User: What is the target, and where does the binder sit?

Expert: It is a CheW-like domain-containing protein from unclassified Zetaproteobacteria. The site is mostly strands, with adjoining loops and a little helix. All structures and outcomes here are computational predictions, unchecked by experiment.

User: Here is the target sequence: MPGRRCKETGYMTSSCVEKSCVDMLMFHIGDMRFSVDISLVCKVLPLVALQQLPDAPDYLAGVMNVHGENVPVVDLVYRLNLPCRQAYKVSACIILCEIDGARAGFIADDVDQIESIDLDAVQLQTLFHSQKPPLLGMVESTSGMAAWLALDAVLGIDFSLPDDYLANDYHAIFHAFSNPAL

And the starting minibinder, 68 residues long: GERYIFLEPIELPNYKPKVFMKYKYDEETGDLEVKILSANGKIVFTEEERKEIIEQAKKNVEEYLKNQ

Modelled complex:
């Protein structure tokens, strides 16, 4: 048997699967901590200059080109109506995520760690009154409480609709941002 | 100086959960810090594997700087 190791007893996730664990990337903006399901994360890049578009929503920080694809970058401060801040730090970064082929980025001051979180310990409940809240709940990390992003709600994508609807909405957004005759 | 933050996925044999290398590049000093992020904090790399990870991070930084 060439080159392959069996590590069934060494995998933390095999026991966590029975307990509904999720591996989360912890990140922060100022003193505010957040998390996102790591399975949705593609990579993290340094904060680059973004193409600005007129008439874009205030939560759109801009658009960046990733290997020929224009990807919207969301400013969570505006998207989540967080306390205002003047500027991102020079070490800021973009967390690039993907859900069902739709890609987007979020600006963070830094990415901190990855942790396995037991879903039974997530504080979900009545903190949120919206039918599609931008947060799935609060999680306790080794660094303190973090807000778990509902990535589809943050992007404004309704995955309960047919695939044609989702694709058309997302493409319409990209078309508006890809036509810079502005 | 300015520090650039990267996170790139790493494929490991016999470990399915996502693992990332996090690296920070200091443009002023040329220093490169590399750290492995995973839900399993006990993942251990051989010296050869660590050298390969660092060399890949250097290549990624060089390519990023060339395309700025």
């Amino acid at each position: 048997m060439p080159g392959r190791r069996c590590k069934e007893t060494g995998y933390m996730t095999s026991s966590c699967v029975e307990k509904s664990c999720v591996d989360m990337l912890m990140f922060h903006i100022g003193d505010m901590r957040f998390s996102v399901d790591i399975s949705l994360v593609c990579k993290v890049l340094p904060l680059v200059a973004l193409q600005q578009l007129p008439d874009a929503p205030d939560y759109l920080a801009g658009v960046m080109n990733v290997h020929g694809e224009n990807v919207p970058v969301v400013d969570l401060v505006y998207r989540l109506n967080l306390p205002c801040r003047q500027a991102y730090k020079v070490s800021a970064c973009i967390i690039l995520c993907e859900i069902d082929g739709a890609r987007a980025g979020f600006i963070a001051d830094d990415v901190d760690q990855i942790e396995s979180i037991d879903l039974d310990a997530v504080q979900l409940q009545t903190l949120f009154h919206s039918q599609k809240p931008p947060l799935l709940g609060m999680v306790e990390s080794t660094s303190g409480m973090a807000a778990w992003l509902a990535l589809d709600a943050v992007l404004g994508i309704d995955f309960s609709l047919p695939d044609d609807y989702l694709a058309n909405d997302y493409h319409a957004i990209f078309h508006a941002f890809s036509n810079p005759a502005l | 100086g300015e520090r650039y933050i990267f996170l790139e996925p790493i494929e490991l044999p016999n470990y399915k959960p996502k693992v990332f290398m996090k690296y920070k590049y200091d443009e002023e000093t040329g220093d490169l810090e590399v750290k492995i992020l995973s839900a399993n904090g006990k993942i251990v790399f051989t010296e050869e594997e660590r050298k390969e990870i660092i060399e890949q991070a250097k290549k990624n930084v060089e390519e990023y700087l060339k395309n700025q």

How do they meet?

Expert: In the binder's first strand, L7 hydrogen-bonds backbone to backbone with target V44, while Y4 and F6 rest on target P46, as does the helical Y64. Binder K22 and K24, in the second strand, form salt bridges with target D110. Binder F20 and L37 cover target I114, and loop residues K18 and A39 add further contacts. Each variant is compared with the template, the best design so far.

User: I need a binder at least as good as the template. Does R3E/Y4W/L37K clear that bar?

Expert: No, it is predicted to fall far short, with no reliable binding arrangement. Binder R3 only grazes the target, but Y4 meets target P46 and L37 meets target I114. A charged lysine plausibly suits that greasy isoleucine poorly.

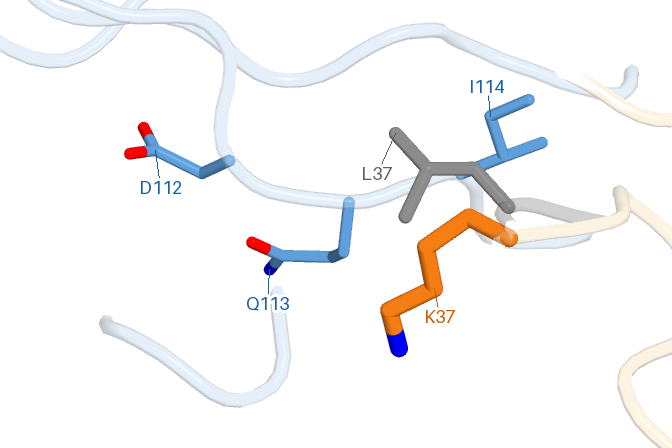
Binder L37K, overlaid on the earlier pose near target D112, Q113 and I114, with the old side chain gray, the new orange and target residues blue. Dashes in these pictures mark polar contacts in a single prediction; the text goes by what most predictions agree on, which may be fewer bonds.

User: State how E2A/K18M/L37I/A39D alters the interaction.

Expert: The predicted interaction is greatly diminished, and the binder's placement becomes uncertain. Methionine cannot reproduce binder K18's hydrogen bonds to the backbone of target S39 and V41, and aspartate at 39 may repel target D23. Either could contribute.

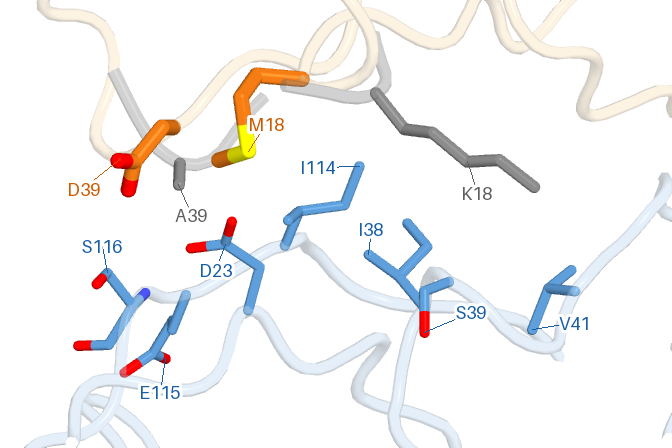
Binder K18M and A39D with target D23, I38, S39, V41 and S116.

User: Tell me plainly whether Y4L/N14G/A39G helps or harms binding.

Expert: It harms predicted binding badly, leaving no trustworthy pose. Binder N14 has no lasting target contact to lose, whereas A39 nestles against target D23 and S116. Glycine removes that methyl group, and two new glycines may loosen the loops.

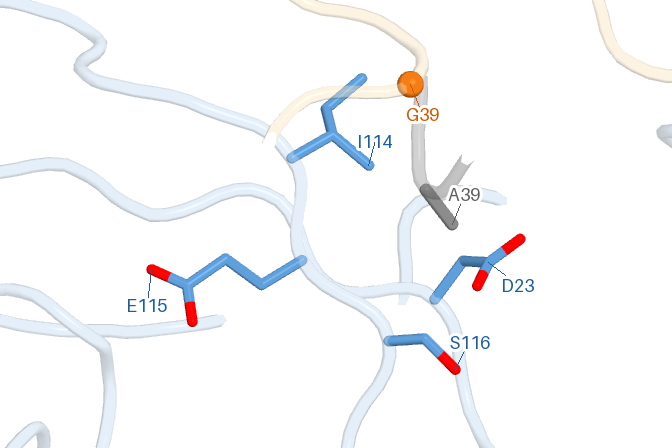
Binder A39G beside target D23, I114, E115 and S116.

User: Does F6G/L7F/A39V tend to improve or spoil binding?

Expert: It tends to spoil it, severely in the prediction. Binder F7 keeps the backbone bond to target V44 and also reaches V111 and I114, while binder V39 retains alanine's partners. But G6 gives up target P46, and the pose moves. Losing the ring against proline may outweigh the additions.

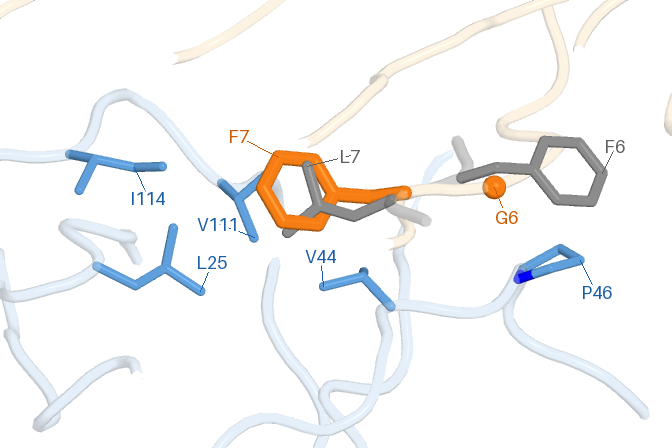
Binder L7F and F6G among target L25, V44, P46, V111 and I114.

User: Would F20I/L37V/Y64W make the binder better?

Expert: Probably not; the prediction looks worse. The binder shifts, and its I20 trades target I38 and V41 for L25, V111 and Q113. The shorter V37 loses target I114, although W64 adds target L45. Smaller side chains may fit the surface around target I38 and I114 less well.

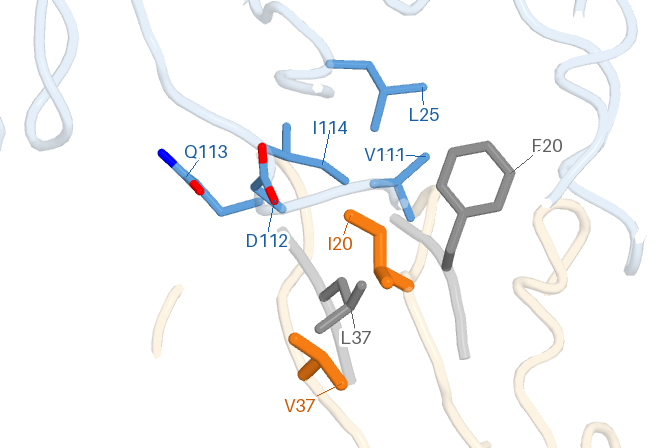
Binder F20I and L37V near target L25, V111, Q113 and I114, with the old binder overlaid on the new pose.

User: Is F6Y/L7V/K22E a gain-of-affinity variant?

Expert: No, predicted affinity drops sharply, and no dependable pose emerges. Glutamate at binder 22 replaces a salt bridge to target D110 with a like charge, a likely problem. Valine at 7 also has less reach toward target L25.

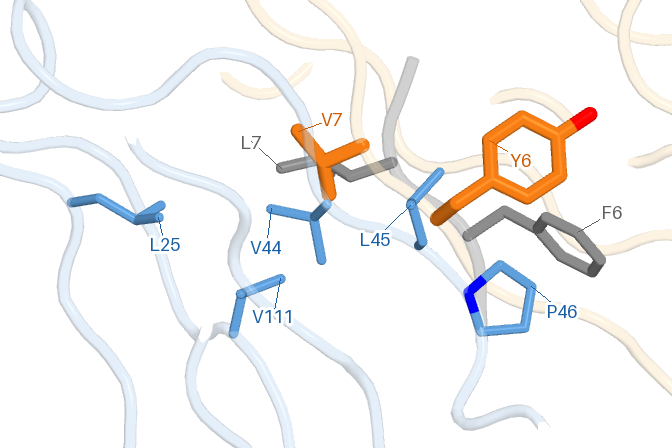
Binder L7V and F6Y with target L25, V44, L45, P46 and V111.

User: Does K18D/K22L/L37A at least match the template?

Expert: No, it is expected to fall well below, and its docking is unresolved. The substitutions remove the lysine that bonds to target S39 and V41, a positive partner for target D110, and most of a side chain covering target I114. Their separate costs are unknown.

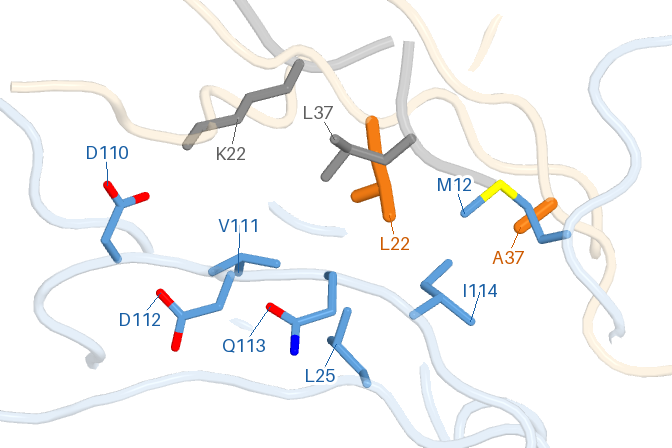
Binder K22L and L37A near target D110, V111 and I114.

User: What does Y15F/L37I/N40D do to the interaction?

Expert: It greatly diminishes it in the model. Binder I37 still meets target I114, and positions 15 and 40 have no persistent contact before or after. The visible loss is indirect: binder K18 lets go of target I38 and S39. The contacts hardly explain so large a drop.

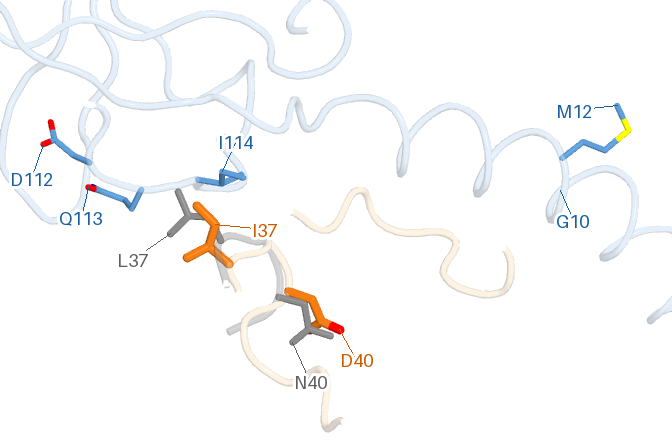
Binder L37I and N40D near target M12, D112, Q113 and I114.

User: Does E2F/I5V/K16E/A39M help or harm?

Expert: It is predicted to harm considerably. Binder position 2 leaves target V90, V5 exchanges target C93 and D110 for S91, and M39 adds target I114. Binder K18 again releases target I38 and S39, perhaps because its loop is disturbed by the nearby charge reversal at 16.

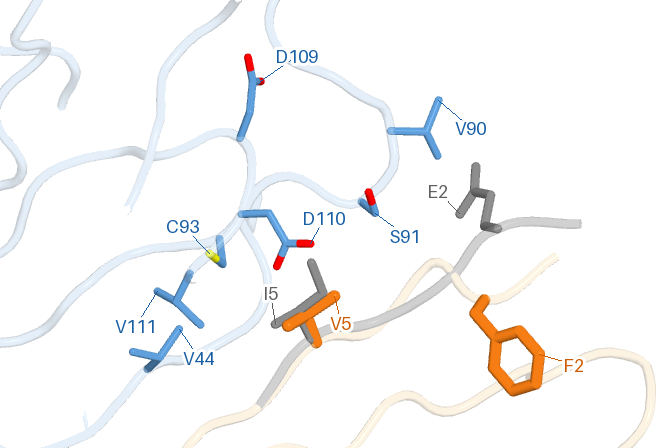
Binder I5V and E2F with target V90, S91, C93 and D110.

User: Would E2R/I5V/L7M tend to improve binding or spoil it?

Expert: It tends to improve predicted binding, and becomes the template. Binder M7 keeps leucine's contacts with target L25 and V44, including the backbone bond. V5 holds target C93 and swaps D110 for S91, while R2 has no regular partner. The pose shifts and binder K18, F20 and Y64 each lose some contact. Flexible methionine may seat the strand better, but the contacts do not account for the gain.

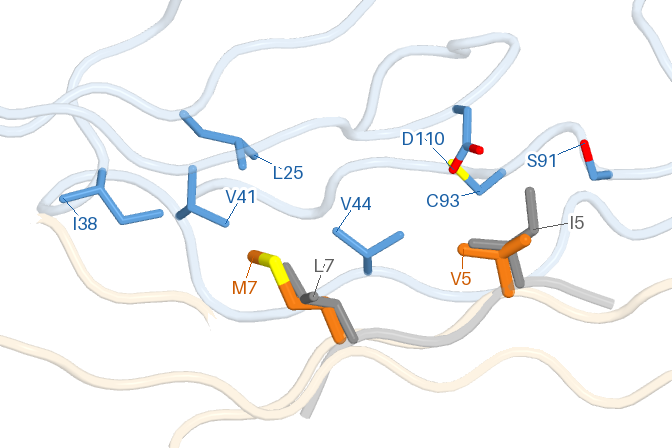
Binder I5V and L7M with target L25, V44, S91, C93 and D110.

User: Would E8Q/K18M/N40F make a better binder?

Expert: Probably not; it looks much worse, with no credible predicted pose. Binder E8 and K18 only brush the target in this template, and N40 makes no sustained contact, so lost contacts explain little. Hydrophobic replacements might unsettle these loops.

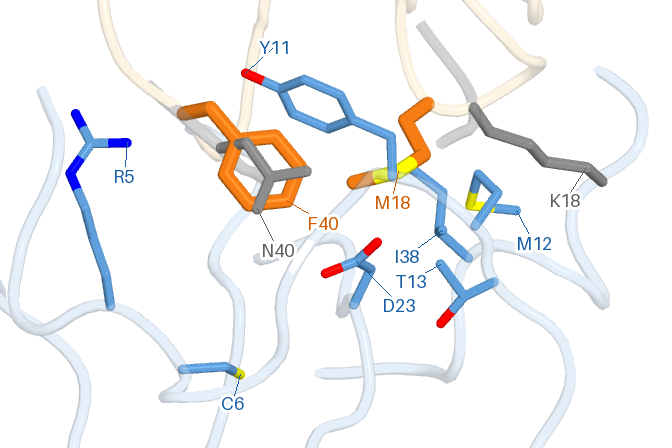
Binder N40F and K18M near target Y11, M12, D23 and I38.

User: Does Y4L/I36V/Y64F/N67Q gain affinity?

Expert: Yes, predicted affinity improves, and this is the new template. Binder L4 keeps target P46, and F64 touches both P46 and V48, a nonpolar patch that may favor a ring without a hydroxyl. Binder R2 now meets target V90, and R3 makes a backbone hydrogen bond to target S91. V36 and Q67 stay off the interface. Since Y4L also appears in an earlier losing variant, its company evidently matters.

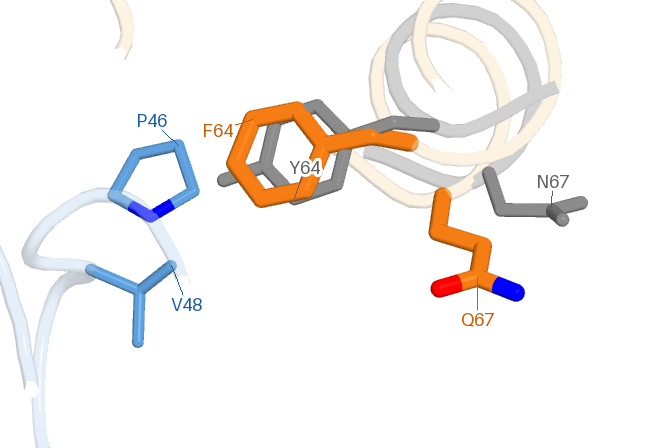
Binder Y64F and N67Q with target P46 and V48.

User: Is M7L/K18Y/A39Y at least as good as that template?

Expert: No, it is predicted to be far poorer. Binder L7 preserves methionine's contacts, and Y18 lies against target I38 and S39. Y39 exchanges target S116 for I114, the pose moves, and the first strand loses target S91 and C93. A large ring replacing alanine may lever the binder out of position.

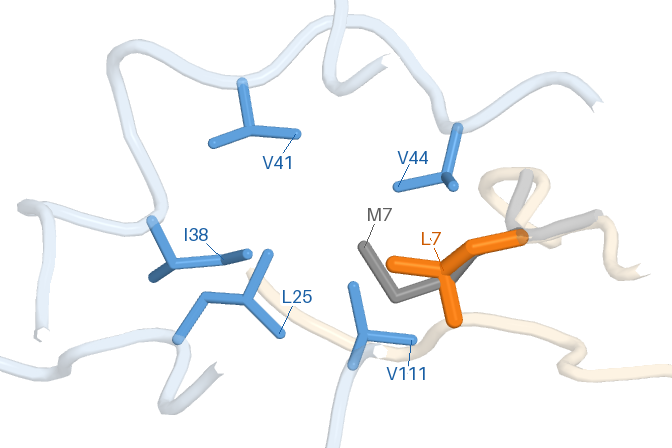
Binder M7L among target L25, I38, V41, V44 and V111.

User: How does F20Y/K42E/F45L alter the interaction?

Expert: The predicted interaction is enhanced, so this variant becomes the template. Binder Y20 covers target I38 and I114 as phenylalanine does, while loop positions 42 and 45 form no stable contact. The pose shifts, but no new contact explains the improvement.

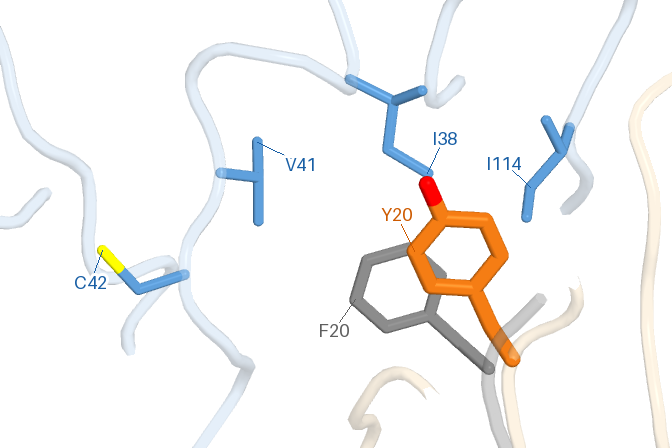
Binder F20Y beside target I38, V41, C42 and I114.

User: Plainly, does K24Y/S38L/G41Y help or harm?

Expert: It harms, heavily, according to the prediction. Binder L38 and Y41 find target M12, and Y41 also bonds to the backbone of target Y11 as the pose shifts. However, Y24 cannot form lysine's salt bridge with target D110. The peripheral gains apparently do not compensate.

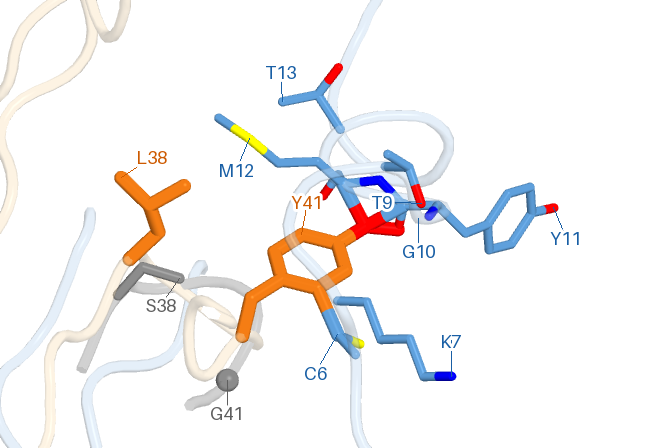
Binder G41Y and S38L near target G10, Y11, M12 and T13.

User: Does K24Y/S38K/A39G/F64M improve binding or spoil it?

Expert: It tends to spoil modelled binding, by a wide margin. Binder M64 keeps target P46 and V48, but the salt bridge from 24 disappears again. G39 loses the backbone bond that alanine now makes with target S116, and the first strand slips from target S91 and C93. Both K24Y variants fare badly, which suggests the charge matters without isolating it.

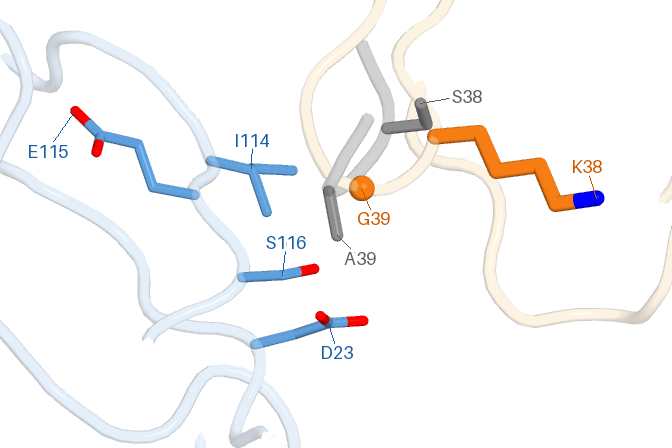
Binder A39G and S38K with target D23, I114, E115 and S116.

User: Would M7G/L37V/F64I be an improvement?

Expert: Probably not; it looks far worse, and the prediction cannot place it reliably. Glycine strips away the side chain against target L25 and V44 and may weaken the paired strand. The other substitutions shrink the groups covering target I114 and P46.

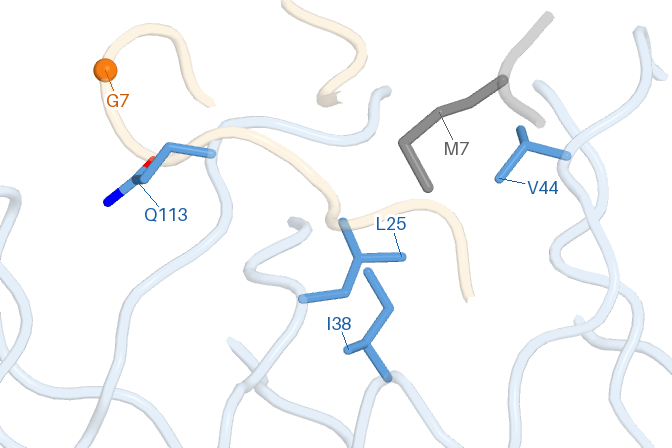
Binder M7G, overlaid on the earlier pose near target L25, I38, V44 and Q113.

User: Is V5I/M7L/Y20F/N40D a gain-of-affinity variant?

Expert: No, predicted affinity is about unchanged, and the template stays. Binder I5 regains target D110, L7 and F20 keep the same partners, and D40 has none. Three earlier substitutions are reversed here without evident cost, so similar side chains seem interchangeable at those positions, unless opposing effects cancel.

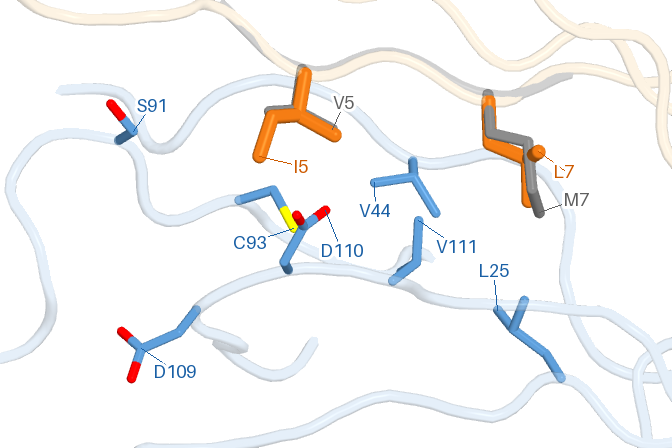
Binder V5I and M7L with target L25, V44, C93 and D110.

User: Which design comes out best overall?

Expert: The one combining E2R/I5V/L7M, Y4L/I36V/Y64F/N67Q and F20Y/K42E/F45L. It is predicted to be far better than the start, with a confidently modelled interface.

Its sequence is: GRRLVFMEPIELPNYKPKVYMKYKYDEETGDLEVKVLSANGEIVLTEEERKEIIEQAKKNVEEFLKQQ

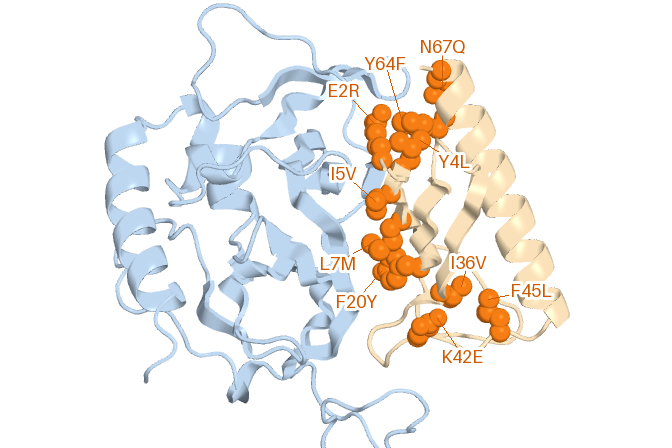
The whole final complex, target pale blue and binder pale orange, with side chains that differ from the start as orange spheres.

User: What does this target want from a binder?

Expert: The predictions favor a strand paired with target V44, with methionine or leucine at binder 7 against target L25, and valine or isoleucine at binder 5 against target C93. Target P46 and V48 suit nonpolar cover, supplied by binder L4, F6 and F64. Around target I38 and I114, they favor an aromatic ring at binder 20 and leucine at 37. Lysines at binder 22 and 24 complement target D110, and alanine at binder 39 fits beside target D23 and S116.

They disfavor glycine at these contact positions, removal of either lysine's charge, and acidic or bulky residues at binder 39. Every variant replacing binder K18, L37 or A39 also fares worse. Because substitutions always come in groups, these preferences are inferences, but the predicted gains all come from variants that preserve the chemistry of the central contacts.